# A helical minibinder against a Cytophagales hydrolase

The starting design was a 69-residue, four-helix minibinder that laid its first helix against a helical patch on a hydrolase from Cytophagales.

Target sequence: MQIKKNDSLLLFIDVQEKLFPHIDKHFELEKKLNQLVEGMQVLGVPIIVSEQYTKGLGKTIESVSEKLDDTTPTFEKMTFSCMQNLELAAAIQQTGRRTIILAGIEAHICVLQTALDLCAEGFDVALVLDAVGSRSEENKSISVLRLQNKVAFTSVESVLFELCEVSGTEEFKTISKIIK

Starting binder: FSREVVRLANKLFRVVFRNESEEEAIRLLREILERAGGDEKTFRELVKILGRENPEFIKAFLKVMKKLQ

Along binder helix 1, R3 formed a salt bridge with target D117, V6 touched Q84, and N10 met Q93 and E121. Binder F13 and F17 covered the target from L86 to Q94, while F1, E45 and I49 gathered around target L86, and E53 hydrogen-bonded to Q94.

All structures and outcomes here came from computation, not from measurement. Each design was compared with the parent, the best design up to that point. Substitutions always refer to the binder, and residues numbered above 69 belong to the target.

## Helix 1 and the surrounding loops

The first design combined N10L, F17L and P55N. N10 had hydrogen-bonded to target Q93 and touched E121, F17 had rested on A90, Q93 and Q94, and P55 had made no lasting contact. It outperformed the start in silico by a wide margin and became the parent. L10 lay against M83 and E121 with a backbone hydrogen bond to Q93, L17 touched Q93 and Q94, and N55 hydrogen-bonded to Q94. Binder L62 and M65 also reached L86, so recruiting helix 4 may have helped, though no substitution could be credited alone.

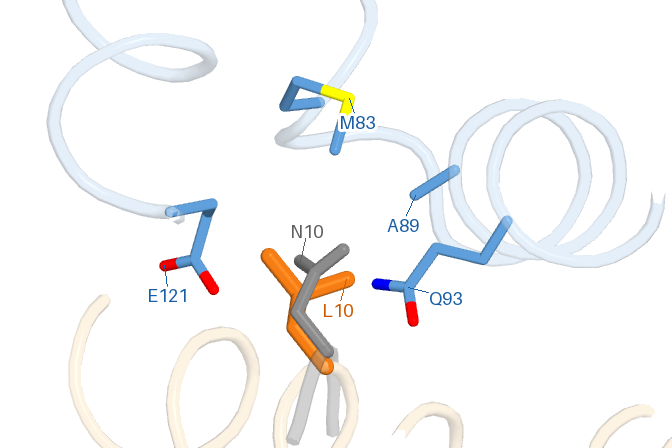
N10L beside target M83, A89, Q93 and E121, with the old side chain gray, the new one orange and target residues blue. Each close-up shows one of several predicted models, with close polar atoms joined by dashes; the discussion ignores those that don't recur across predictions.

Next came F13M and R52K. F13 had lain against target A90 and Q93, whereas loop residue R52 had no steady partner. The pair greatly underperformed the parent in silico. No reliable pose emerged, leaving the cause open.

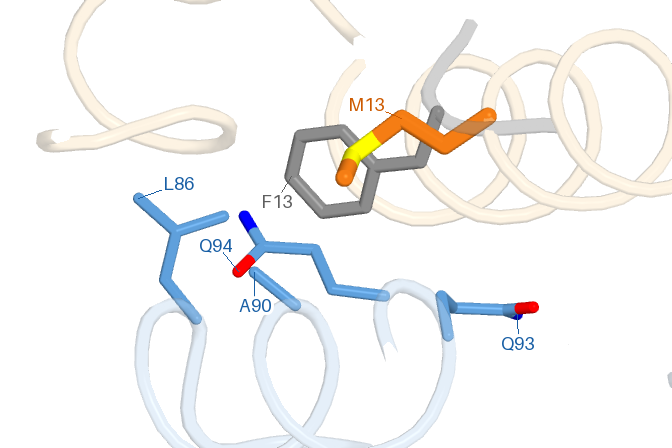
F13M with target L86, A90, Q93 and Q94.

N19K and E53D altered two loop residues, neither in steady contact with the target in the parent. This design also underperformed badly in silico. It could not be placed with confidence, and the contacts offered no explanation.

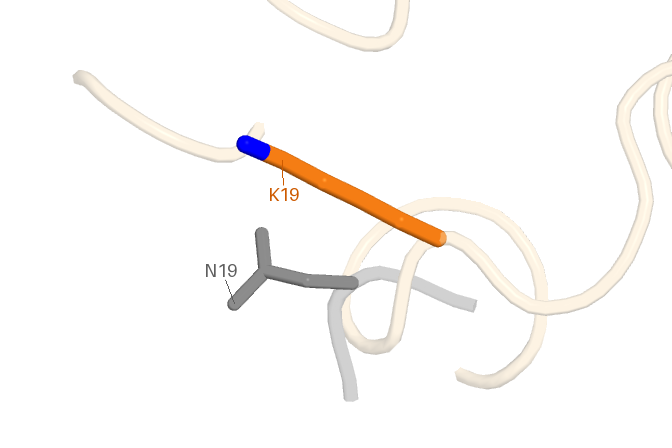
N19K, with no target residue near enough to draw.

A36V in helix 2 and N54P in helix 4 likewise changed residues without lasting target contacts. The design outperformed the parent in silico, and both substitutions were kept. Neither new residue engaged the target, but binder N55 now nestled against Q94. Proline may have steadied the start of helix 4, or valine may have improved internal packing.

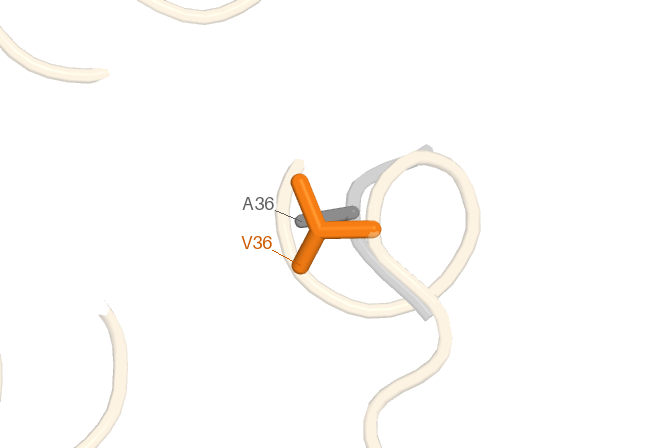
A36V, too far from the target for any of its residues to appear.

## Around target Q84 and L86

R3Y, L62W and M65R came together. R3 had touched target Q84 and paired with D117, L62 had met L86 and E87, and M65 had met L86. In silico, the result underperformed by a large margin. It had no dependable pose, but losing a salt bridge and putting bulk and charge beside a leucine were plausible costs.

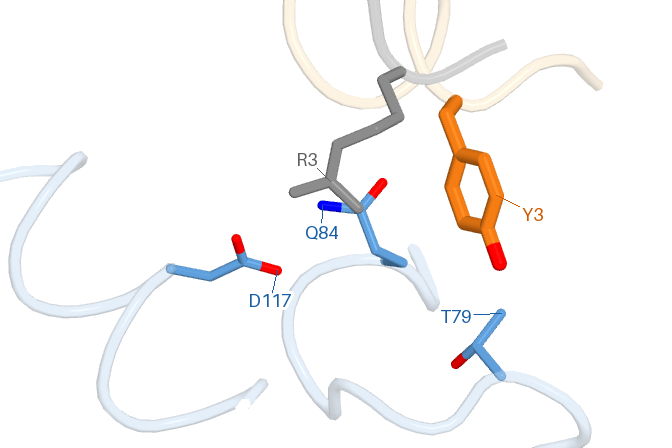
R3Y laid onto the parent's pose, with target T79, Q84 and D117.

V6S and N55Q replaced a valine touching target Q84 and L86 and the asparagine bonded to Q94. The design fell far short, underperforming the parent in silico. S6 kept only Q84, and Q55 merely grazed Q94, although binder L10 gained contacts. Serine probably offered too little nonpolar surface, and glutamine may have been too long for the hydrogen bond.

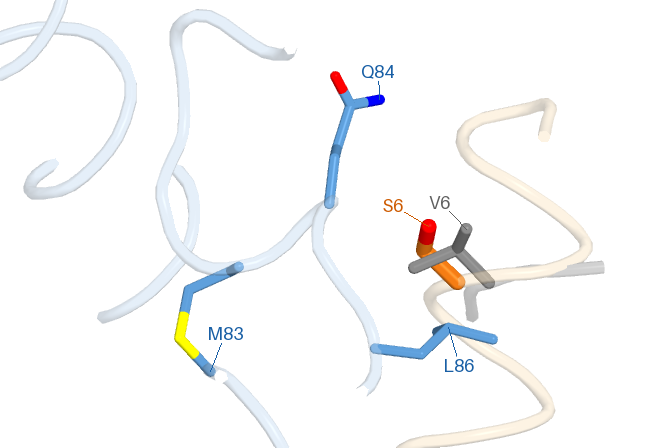
V6S near target M83, Q84 and L86.

## From target M83 to Q93 and E121

R3L and L10Y changed the arginine paired with target D117 and the leucine contacting Q93 and E121. Together they underperformed severely in silico. L3 lost the salt bridge and only brushed Q84, while Y10 kept the leucine's contacts and added M83. The missing charge pair was a likely cost, though tyrosine's bulk could have contributed.

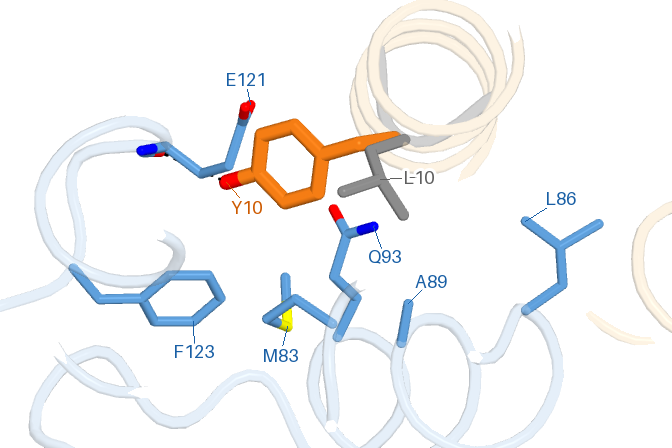
L10Y among target M83, L86, A89, Q93, E121 and F123.

Another design carried L10F, L17M and I58T. In the parent, L10 met target Q93 and E121, L17 met Q93 and Q94, and I58 leaned on Q94. The combination greatly underperformed in silico. Without a trustworthy pose, crowding at position 10 and poorer packing around Q94 remained guesses.

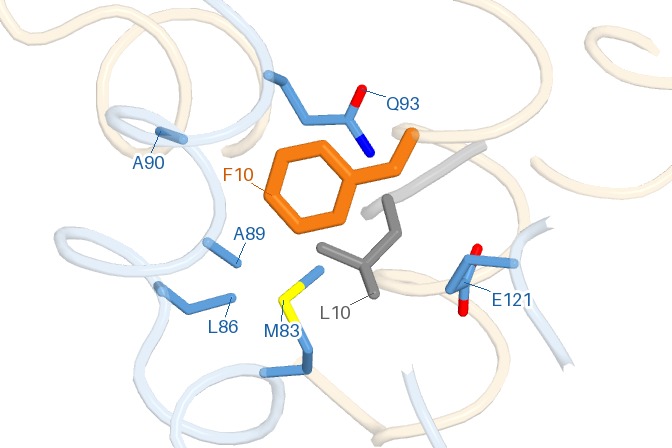
L10F with target M83, L86, A89, A90, Q93 and E121.

F1L, V6A and N55S each shrank a side chain. F1 had touched target L86, V6 had touched Q84 and L86, and N55 had bonded to Q94. This design underperformed the parent heavily in silico. L1 retained L86, but A6 lost it and S55 scarcely reached Q94. The shorter side chains apparently gave up more than a new hydrogen bond from binder R3 to Q84 restored.

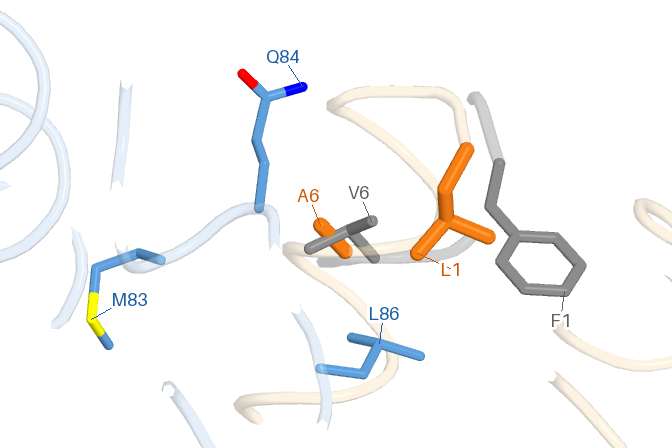
V6A and F1L beside target M83, Q84 and L86.

L10N and N55D replaced the leucine beside target Q93 and E121 and the asparagine on Q94. In silico, the design roughly matched the parent, which was retained. N10 hydrogen-bonded to Q93 and touched E121, and D55 hydrogen-bonded to Q94. Both resembled their predecessors in size and branching, suggesting that shape mattered more here than polarity.

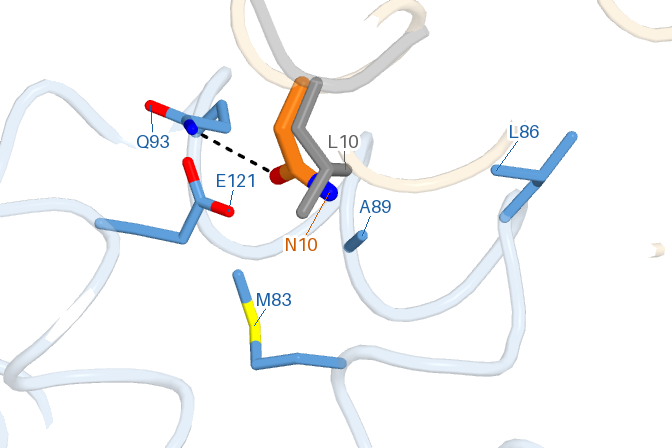
L10N near target M83, L86, A89, Q93 and E121.

L10I and L17F exchanged two leucines, the first contacting target Q93 and E121, the second Q93 and Q94. The pair underperformed in silico by a wide margin. I10 touched M83, A89 and E121 but lacked the backbone hydrogen bond, F17 kept only Q94, and binder A9 left L86. The different shapes may have shifted helix 1.

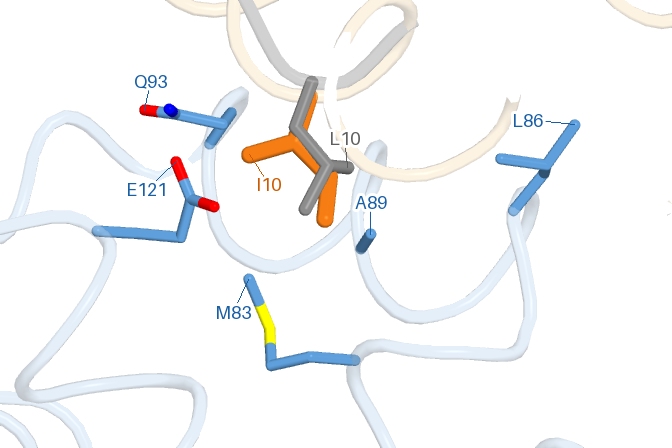
L10I with target M83, L86, A89, Q93 and E121.

V6I and L10Y enlarged the valine on target Q84 and L86 and the leucine at Q93 and E121. Against the parent, they underperformed sharply in silico. I6 preserved the valine's contacts, while Y10 met M83 and E121 without bonding to Q93. Binder A9 again lost L86, perhaps because added bulk kept the helix from settling.

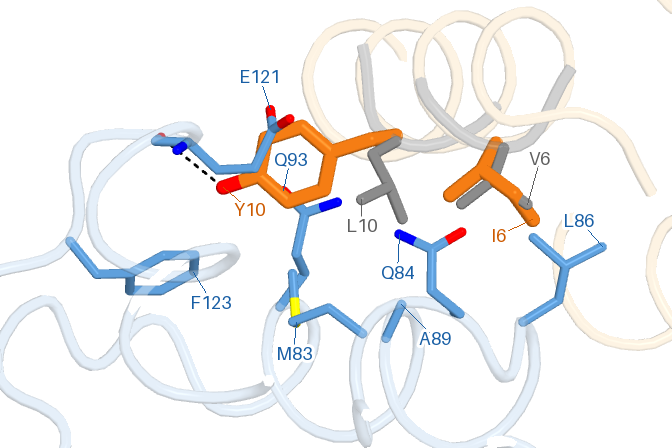
L10Y and V6I among target M83, Q84, L86, Q93 and E121.

## Around target A90, Q93 and Q94

L17F and N55K altered the leucine lying on target Q93 and Q94 and the asparagine bonded to Q94. The design greatly underperformed in silico. F17 touched both glutamines, but K55 rested on Q94 without a hydrogen bond. Binder I58 also lost Q94 and L10 lost its bond to Q93, suggesting that the larger residues disturbed the fit.

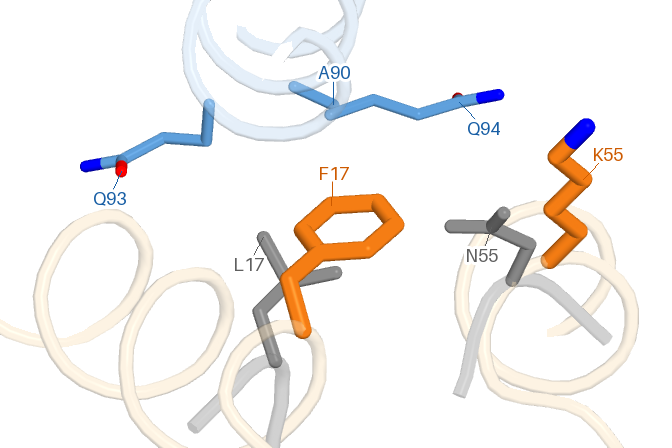
L17F and N55K beside target A90, Q93 and Q94.

R14L and N55A replaced an arginine salt-bridged to target E121 and the asparagine bonded to Q94. This design underperformed in silico, though less steeply than the previous one. L14 and L10 settled against Q93, while A55 hardly reached Q94. The new packing may have partly offset the lost polar interactions.

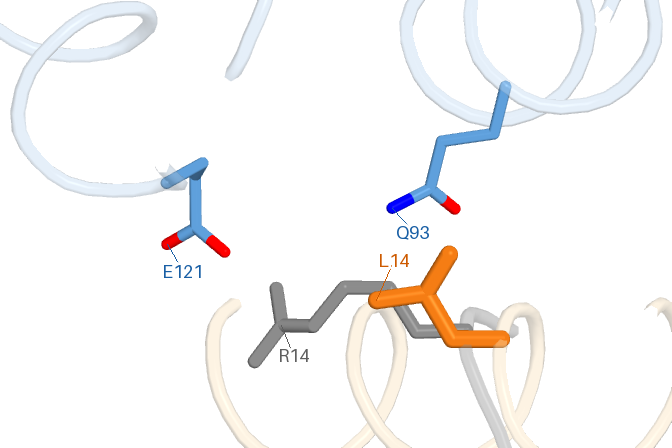
R14L with target Q93 and E121.

F13M was then paired with L50I. F13 had touched target A90 and Q93, and L50 in helix 3 had no steady target contact. The design outperformed the parent in silico, and both substitutions were kept. M13 touched only A90, I50 stayed off the interface, and N55 lost its packing on Q94 while keeping the hydrogen bond, so contacts did not explain the gain. Since F13M had fared poorly with R52K in an earlier parent, its accompanying residues probably mattered.

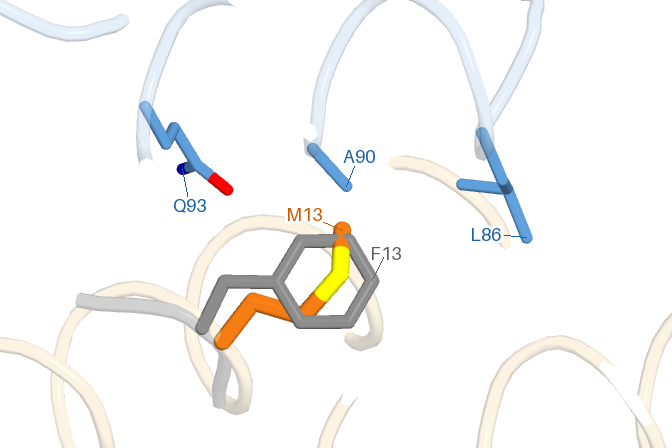
F13M near target L86, A90 and Q93.

## The interface as a whole

That design was the best overall and far outperformed the start in silico, carrying N10L, F13M, F17L, A36V, L50I, N54P and P55N.

Final binder: FSREVVRLALKLMRVVLRNESEEEAIRLLREILERVGGDEKTFRELVKIIGREPNEFIKAFLKVMKKLQ

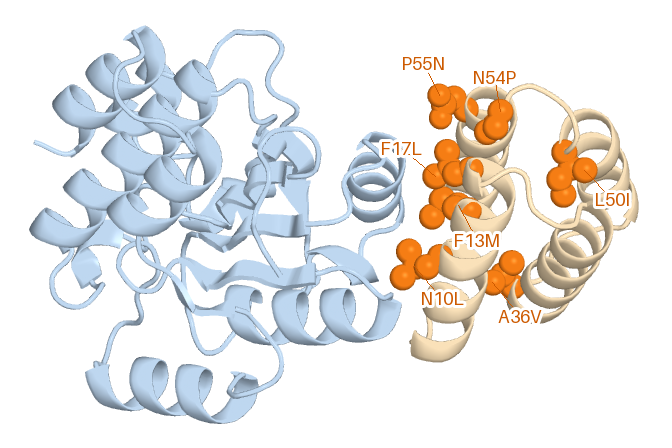
The final complex, with the target pale blue, the binder pale orange and side chains that differ from the start as orange spheres.

Because substitutions always came in groups, preferences at single positions remained inferences. The predictions favored a nonpolar cluster of binder F1, V6, A9, L62 and M65 around target L86, with arginines at 3 and 14 pairing with target D117 and E121. They favored leucine at 10, with asparagine apparently tolerated, and methionine or phenylalanine at 13 over A90. Target Q94 was best served by L17, I58 and a short hydrogen-bonding side chain at 55, either asparagine or aspartate.

The predictions disfavored designs that removed either arginine, resized V6, put an aromatic residue or isoleucine at 10, replaced L17, brought bulk and charge to 62 and 65, or gave up the hydrogen bond from position 55 to Q94.